Researcher: The target is a bacterial DUF370 domain-containing protein: MYLHLGNNYVIKNSEIIGIFDIRNKRTNLYRLFLKPQLGTSKVLDLTDAYPPASCIVTSDKIILSGISSKTLMNR

The starting antibody Fv, numbered sequentially along each chain, is: VH: QVQLVQSGAEVKKPGASVKVSCKASGYDFLGYYIHWVRQAPGQGLEWMGRINPQDIPTKYAPRLQDRVTMTRDTSTSTVYMELSSLRSEDTAVYYCARRGWGDSWSPDVWGQGTTVTVSS VL: DVVMTQSPLSLPVTLGQPASISCKSSQSLVDSEGYTFLNWFQQRPGQSPRRLIYKVSDRDSGVPDRFSGSGSGTDFTLKISRVEAEDVGVYYCMQNFEYPWTFGQGTRLEIK

Predicted starting complex, target first:
């Protein structure tokens, strides 16, 4: 089973640890987990020209998507 | 410090190709998109396309997509822009630029520019 | 493509006086989340462009507070409250709302 994350990128559902809404930048998830890692090779940025709406956490990468976490979880 | 250092000036004849390099240093090369922008003499700026070093498909300006190719070499932290079938109107300064992070999705660091002159 | 139109294209200013540059886009630059994708760049003579302002009004690091951006939707303004000699150059607005990214024609600021 594969999930489309935008920018023609797919991932196996089995690789996903979690899918999170990151549009609220005041949360501890954003401030303490995501923000310190932005601009590093641990982050695969699929957002391109759009602000990130969700992050998808895997064992070795944080993937940023312009697709909302609600939309991704309903696929 | 964050730097983008580009290859030196080139003089080419119409119909040839040019390949400009952009070497990144002072930051995590894989964490940022690199854009290419050119500026003809006395003219404004034209976006050419962008590349993500993490193997995401490149995107090119529609006007140039048949003639431009962007590649990267992660071992040297370098991106390349190749423009083929050169015309006199391709005479310009070619810039690489890093896309910023945070609340910004626009270029925050620019290379010094590479002058490409196309003349018969 | 989104067309970006600047005015004036040439802006002679007396030292210490204010300057104002207008930029208009052919379509809204606001996305569904309320972000506005409008930037200002400065290009000093013989240099690469330098980002001044992003997201309409957010100054980049190291940009003096005499530079300010404002506007919404399709109409944007860059203001310099008191022009200094080092401000000579060409100023570009740019949209990064969609590809291809497009720039205004540039406004040449000169000291008269």

Modeller: Every structure and binding outcome here comes from prediction, not measurement.

Researcher: What impact does VH G31H + W105Y have on binding strength?

Modeller: Predicted strength drops sharply, so the starting design remains the current lead. There, VH Gly31 grazes target Gly39 and Thr40, and VH Trp105 rests against target Pro51 and Pro52. The candidate cannot be placed reliably, so contacts cannot explain the loss.

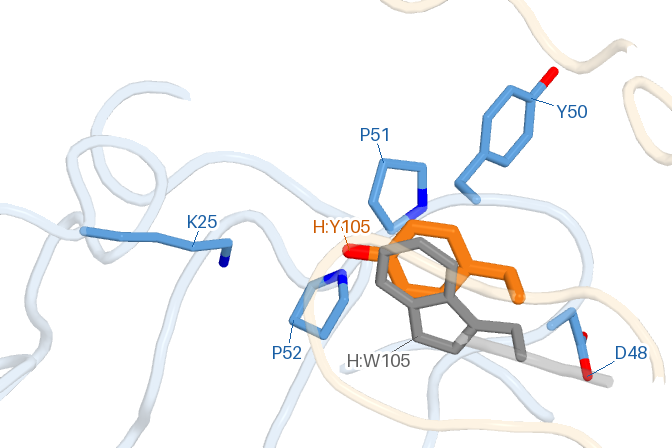
VH W105Y near target Pro51 and Pro52, with the old side chain gray, the new one orange and target residues blue. In every panel, a dashed line is a polar contact in that particular model; the discussion ignores those that don't recur across predictions.

Researcher: What happens if we go with VH L30I + Y33S?

Modeller: Predicted binding is roughly unchanged, and neither edit is kept. Isoleucine covers target Ser41 as leucine does. Serine gives up the tyrosine's packing on target Asp45 and Asp48 and its hydrogen bond to the Asp45 backbone, suggesting these are dispensable.

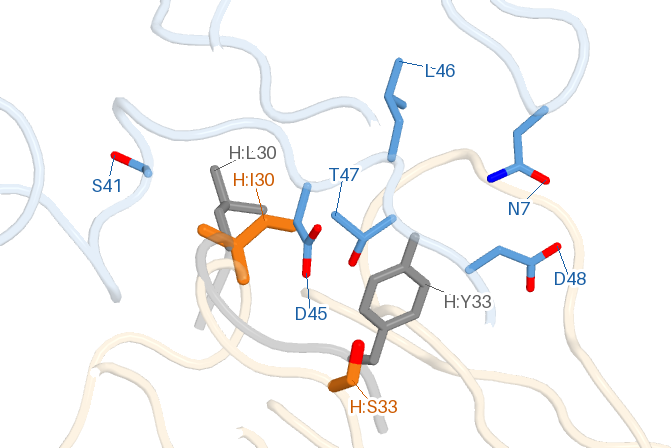
VH L30I + Y33S with target Ser41, Asp45 and Asp48.

Researcher: Is binding lower or higher after VH G102D?

Modeller: Higher, by prediction, and this becomes the current lead. Glycine brushes target Lys25, while aspartate holds no steady contact. Extra negative charge near that lysine might help, but the mixed contact gains and losses elsewhere offer no clear explanation.

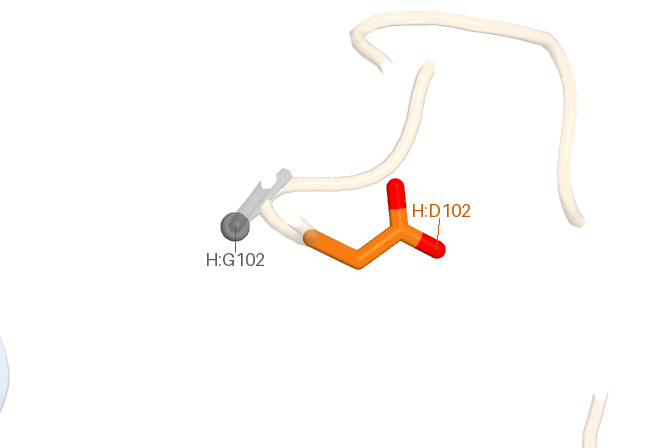
VH G102D, with no target residue close enough to draw.

Researcher: Would VL E33D + F97Y count as affinity-maturing?

Modeller: No, computed affinity stays flat, and the current lead stands. The shorter aspartate loses glutamate's salt bridge to target Arg23. VL residue 97 trades a backbone hydrogen bond with target Tyr50 for a glancing touch on target Ala49. Neither bond appears essential.

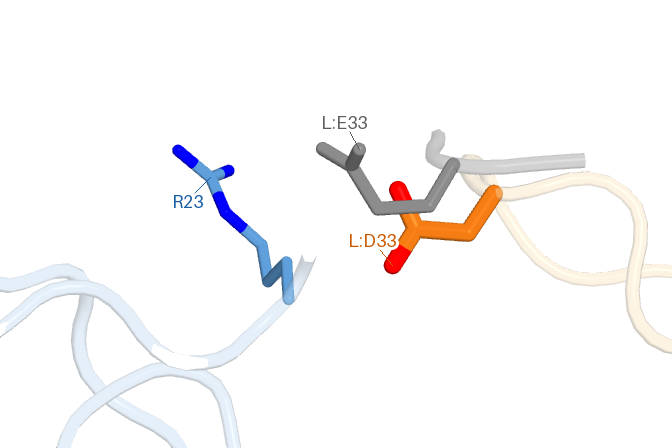
VL E33D beside target Arg23.

Researcher: Is binding enhanced by VH L30Y + VL N96G?

Modeller: No, it is essentially unaltered in the model, so both are set aside. Tyrosine takes over leucine's packing on target Ser41, and glycine removes only a marginal contact with target Ala49.

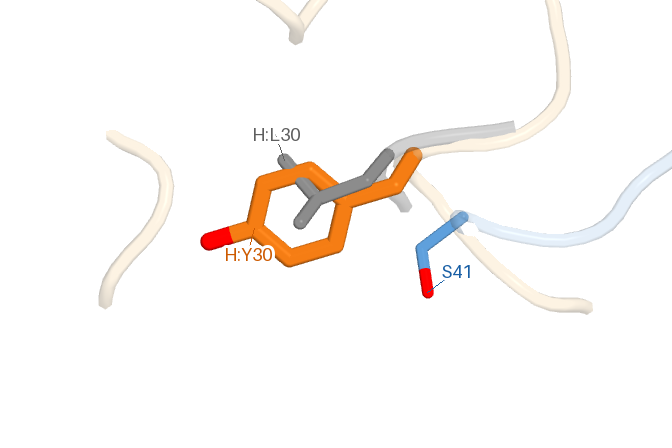
VH L30Y beside target Ser41.

Researcher: How would VH D28S + Y33F change engagement with the target?

Modeller: It weakens predicted engagement and is dropped. VH Asp28 lies against target Thr40 and Ser41 and hydrogen-bonds to the latter's backbone, whereas serine hardly reaches them. Phenylalanine still meets target Asp45 but lacks the hydroxyl to bond with its backbone. Since VH Y33S is tolerated in an earlier pair, losing Asp28 is the likelier cause.

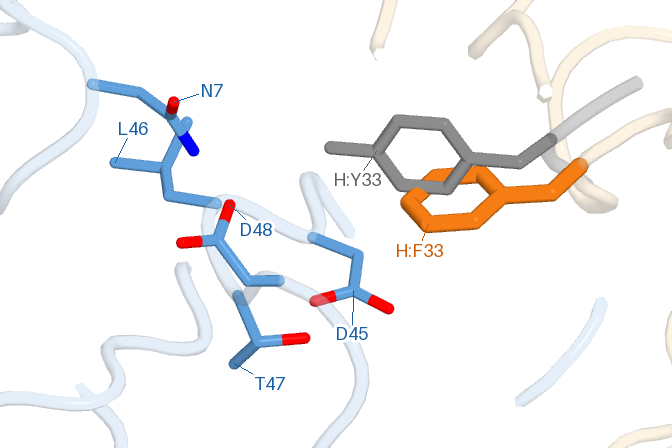
VH Y33F with target Asp45 and Asp48.

Researcher: What does VL D31M + E33R do to binding strength?

Modeller: Predicted strength increases, making this the current lead. Aspartate only skims target Pro51, while methionine packs against both it and target Tyr50. Arginine forfeits the salt bridge and puts a like charge beside target Arg23, yet packs on it and target Pro51 and hydrogen-bonds to the target backbone at Pro51 and Pro52. Covering those rings and donating to backbone carbonyls plausibly outweighs the repulsion, though the two edits' shares are unknown.

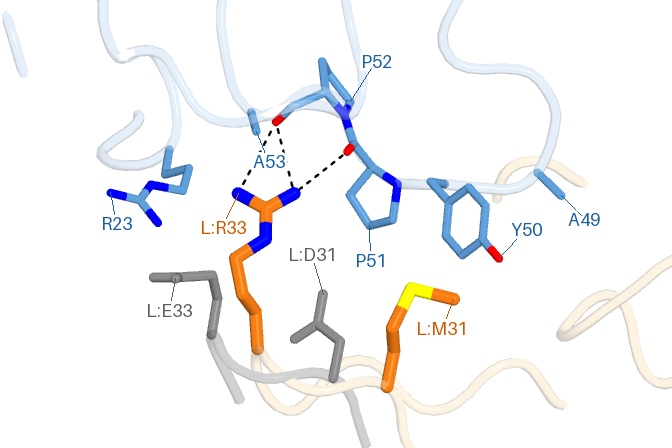
VL D31M + E33R with target Arg23, Tyr50, Pro51 and Pro52.

Researcher: What happens with VH R50Y + W105S?

Modeller: Modelled binding gets weaker, so the current lead stays. Tyrosine replaces arginine's salt bridge to target Asp48 with a hydrogen bond and packing. Small serine loses tryptophan's packing on target Pro51 and Pro52. Either loss could matter.

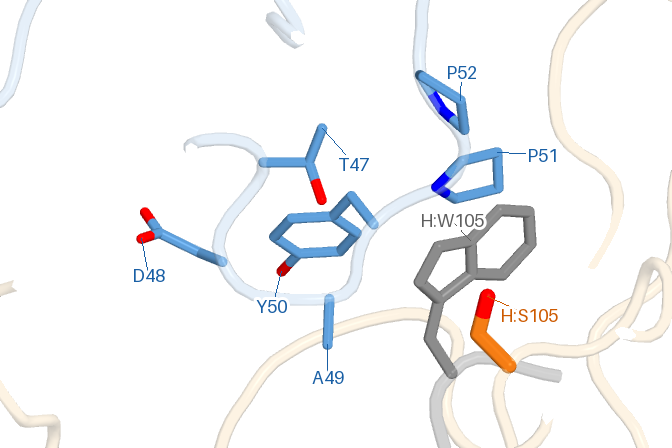
VH W105S with target Ala49, Pro51 and Pro52.

Researcher: Is binding lower or higher after VH Q54Y + VL F97Y?

Modeller: Much lower in the prediction, and neither is kept. VH Gln54 hydrogen-bonds to target Lys61 and the backbone of target Val43. Tyrosine loses both bonds, packing on target Leu44 and Lys61 and bonding to the target's Ser41 backbone instead. VL Tyr97 merely grazes target Tyr50 and also appears in a neutral pair, so suspicion falls on replacing the glutamine.

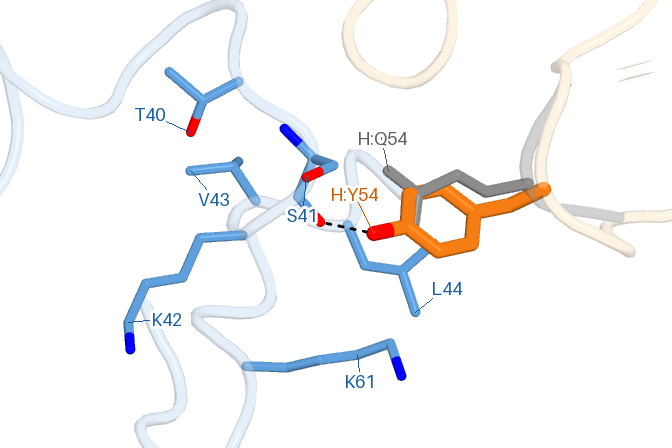
VH Q54Y with target Ser41, Val43, Leu44 and Lys61.

Researcher: Would VH Y33S + W101R mature affinity?

Modeller: No, it severely erodes predicted affinity and is discarded. VH Trp101 spans target Leu38, Gly39, Val43, Asp45 and Leu64. Arginine keeps only Leu38 and Asp45 of these, adding a salt bridge to the latter. Serine again loses the tyrosine's contacts, and VL Arg33 loses its backbone bonds. Given the earlier tolerance of VH Y33S, I infer that this largely nonpolar patch prefers a broad ring to a charge.

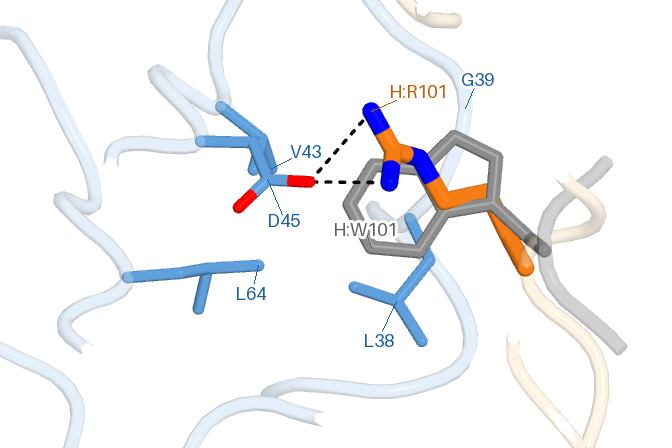
VH W101R with target Leu38, Gly39, Val43, Asp45 and Leu64.

Researcher: Does VH D103E + VL M31H enhance binding?

Modeller: Yes, predicted binding is enhanced, and this becomes the current lead. The longer glutamate keeps the salt bridge to target Lys25 and adds packing against it. Histidine preserves methionine's contacts with target Tyr50 and Pro51. VL Tyr35 also gains a hydrogen bond to target Lys25, and the charge of VL Arg33 no longer crowds target Arg23. Either edit, or both, may be responsible.

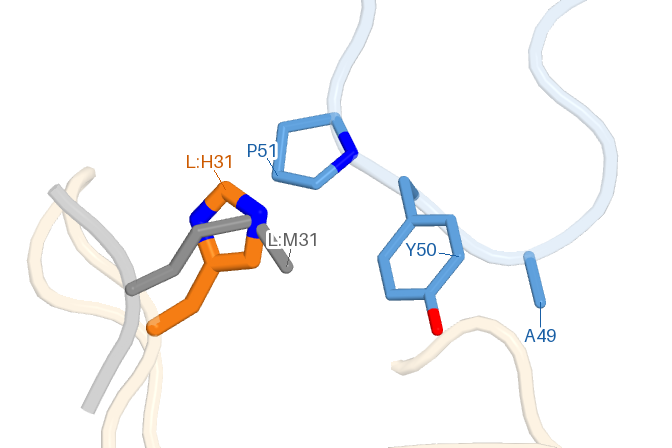
VL M31H with target Ala49, Tyr50 and Pro51.

Researcher: How would VH R50H + Q54H alter engagement?

Modeller: It greatly weakens computed engagement, so the current lead holds. VH His50 scarcely reaches target Asp48, losing the salt bridge. VH His54 retains the contacts with target Val43 and Leu44 but loses the hydrogen bond to target Lys61. Histidine may lack the reach or charge for these roles, though the two effects cannot be separated.

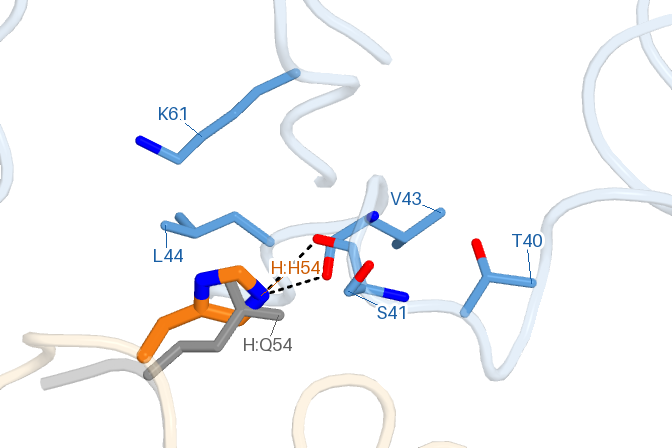
VH Q54H with target Val43, Leu44 and Lys61.

Researcher: What is the impact of VH P57Y + VL N96W?

Modeller: Expected binding strength decreases, and both are dropped. Tyrosine packs on target Asn7, which proline only brushes, while tryptophan loses asparagine's faint contact with target Ala49. Neighbouring VH Ile56 comes away from target Leu44 and Leu46, so the proline may help shape that loop.

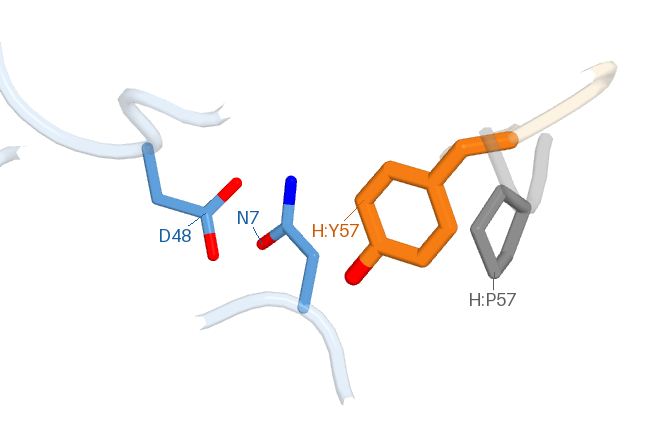
VH P57Y with target Asn7 and Asp48.

Researcher: What happens if we choose VL R33D + E98D?

Modeller: Predicted binding gets weaker, leaving the current lead in place. VL residue 98 just touches target Tyr50 either way. VL Asp33 loses arginine's packing and its bonds to the target backbone at Pro51 and Pro52, probably the larger cost, since a carboxylate cannot donate to carbonyls.

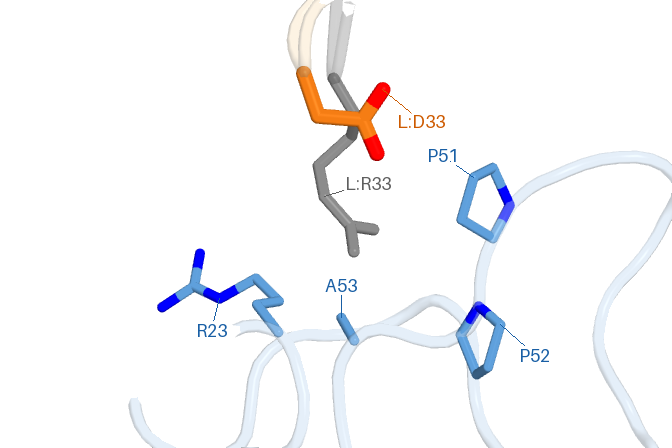
VL R33D with target Arg23, Pro51 and Pro52.

Researcher: Is binding lower or higher after VH W105F?

Modeller: Lower, as modelled, so tryptophan stays. It packs on target Ala49, Tyr50 and Pro51 and hydrogen-bonds to that tyrosine's backbone. Phenylalanine covers target Tyr50 through Pro52 without the bond. This lone edit suggests that the indole's size or its NH matters.

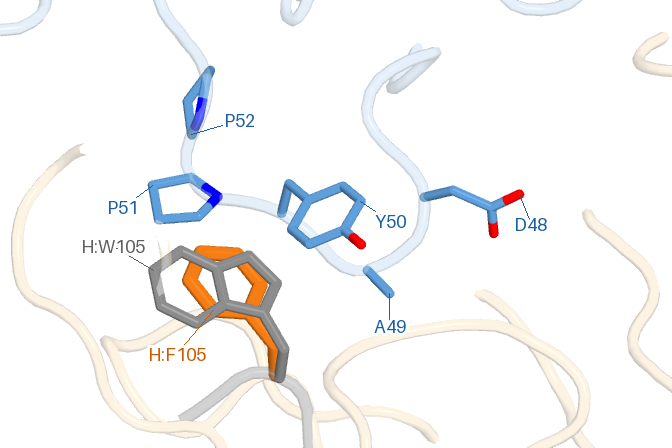
VH W105F with target Ala49, Tyr50, Pro51 and Pro52.

Researcher: Which design is best overall?

Modeller: The one carrying VH G102D + D103E and VL D31H + E33R, predicted to bind far better than the start, with a confidently modelled interface: VH: QVQLVQSGAEVKKPGASVKVSCKASGYDFLGYYIHWVRQAPGQGLEWMGRINPQDIPTKYAPRLQDRVTMTRDTSTSTVYMELSSLRSEDTAVYYCARRGWDESWSPDVWGQGTTVTVSS VL: DVVMTQSPLSLPVTLGQPASISCKSSQSLVHSRGYTFLNWFQQRPGQSPRRLIYKVSDRDSGVPDRFSGSGSGTDFTLKISRVEAEDVGVYYCMQNFEYPWTFGQGTRLEIK

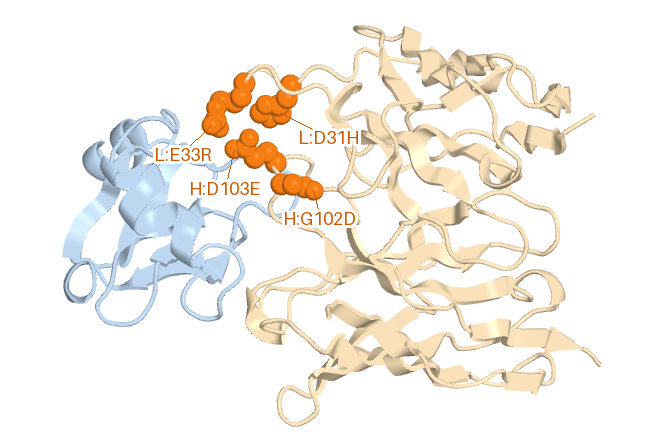
The final complex, with the target pale blue, the binder pale orange and side chains that differ from the start as orange spheres.

Researcher: What does this target want from a binder?

Modeller: The predictions favor two tryptophans: VH Trp101 on the patch around target Leu38 and Leu64, and VH Trp105 on the loop around target Pro51. That loop also seems to welcome packing from VL His31 and a long hydrogen-bond donor, VL Arg33.

Among polar contacts, they favor VH Asp28 at target Ser41, VH Gln54 bridging target Val43 and Lys61, VH Arg50 against target Asp48, and an acidic CDR-H3, with VH Asp102 and with VH Glu103 reaching target Lys25. VH Lys59 and Arg99 pair with target Asp48 and Asp45 respectively, though no candidate tests them. VH position 30 accepts other bulky side chains.

The predictions discourage shrinking VH Trp105, putting arginine at VH 101, placing rings at VH 50 or 54, and returning an acid to VL 33. Most of these preferences rest on paired edits, so they remain inferences.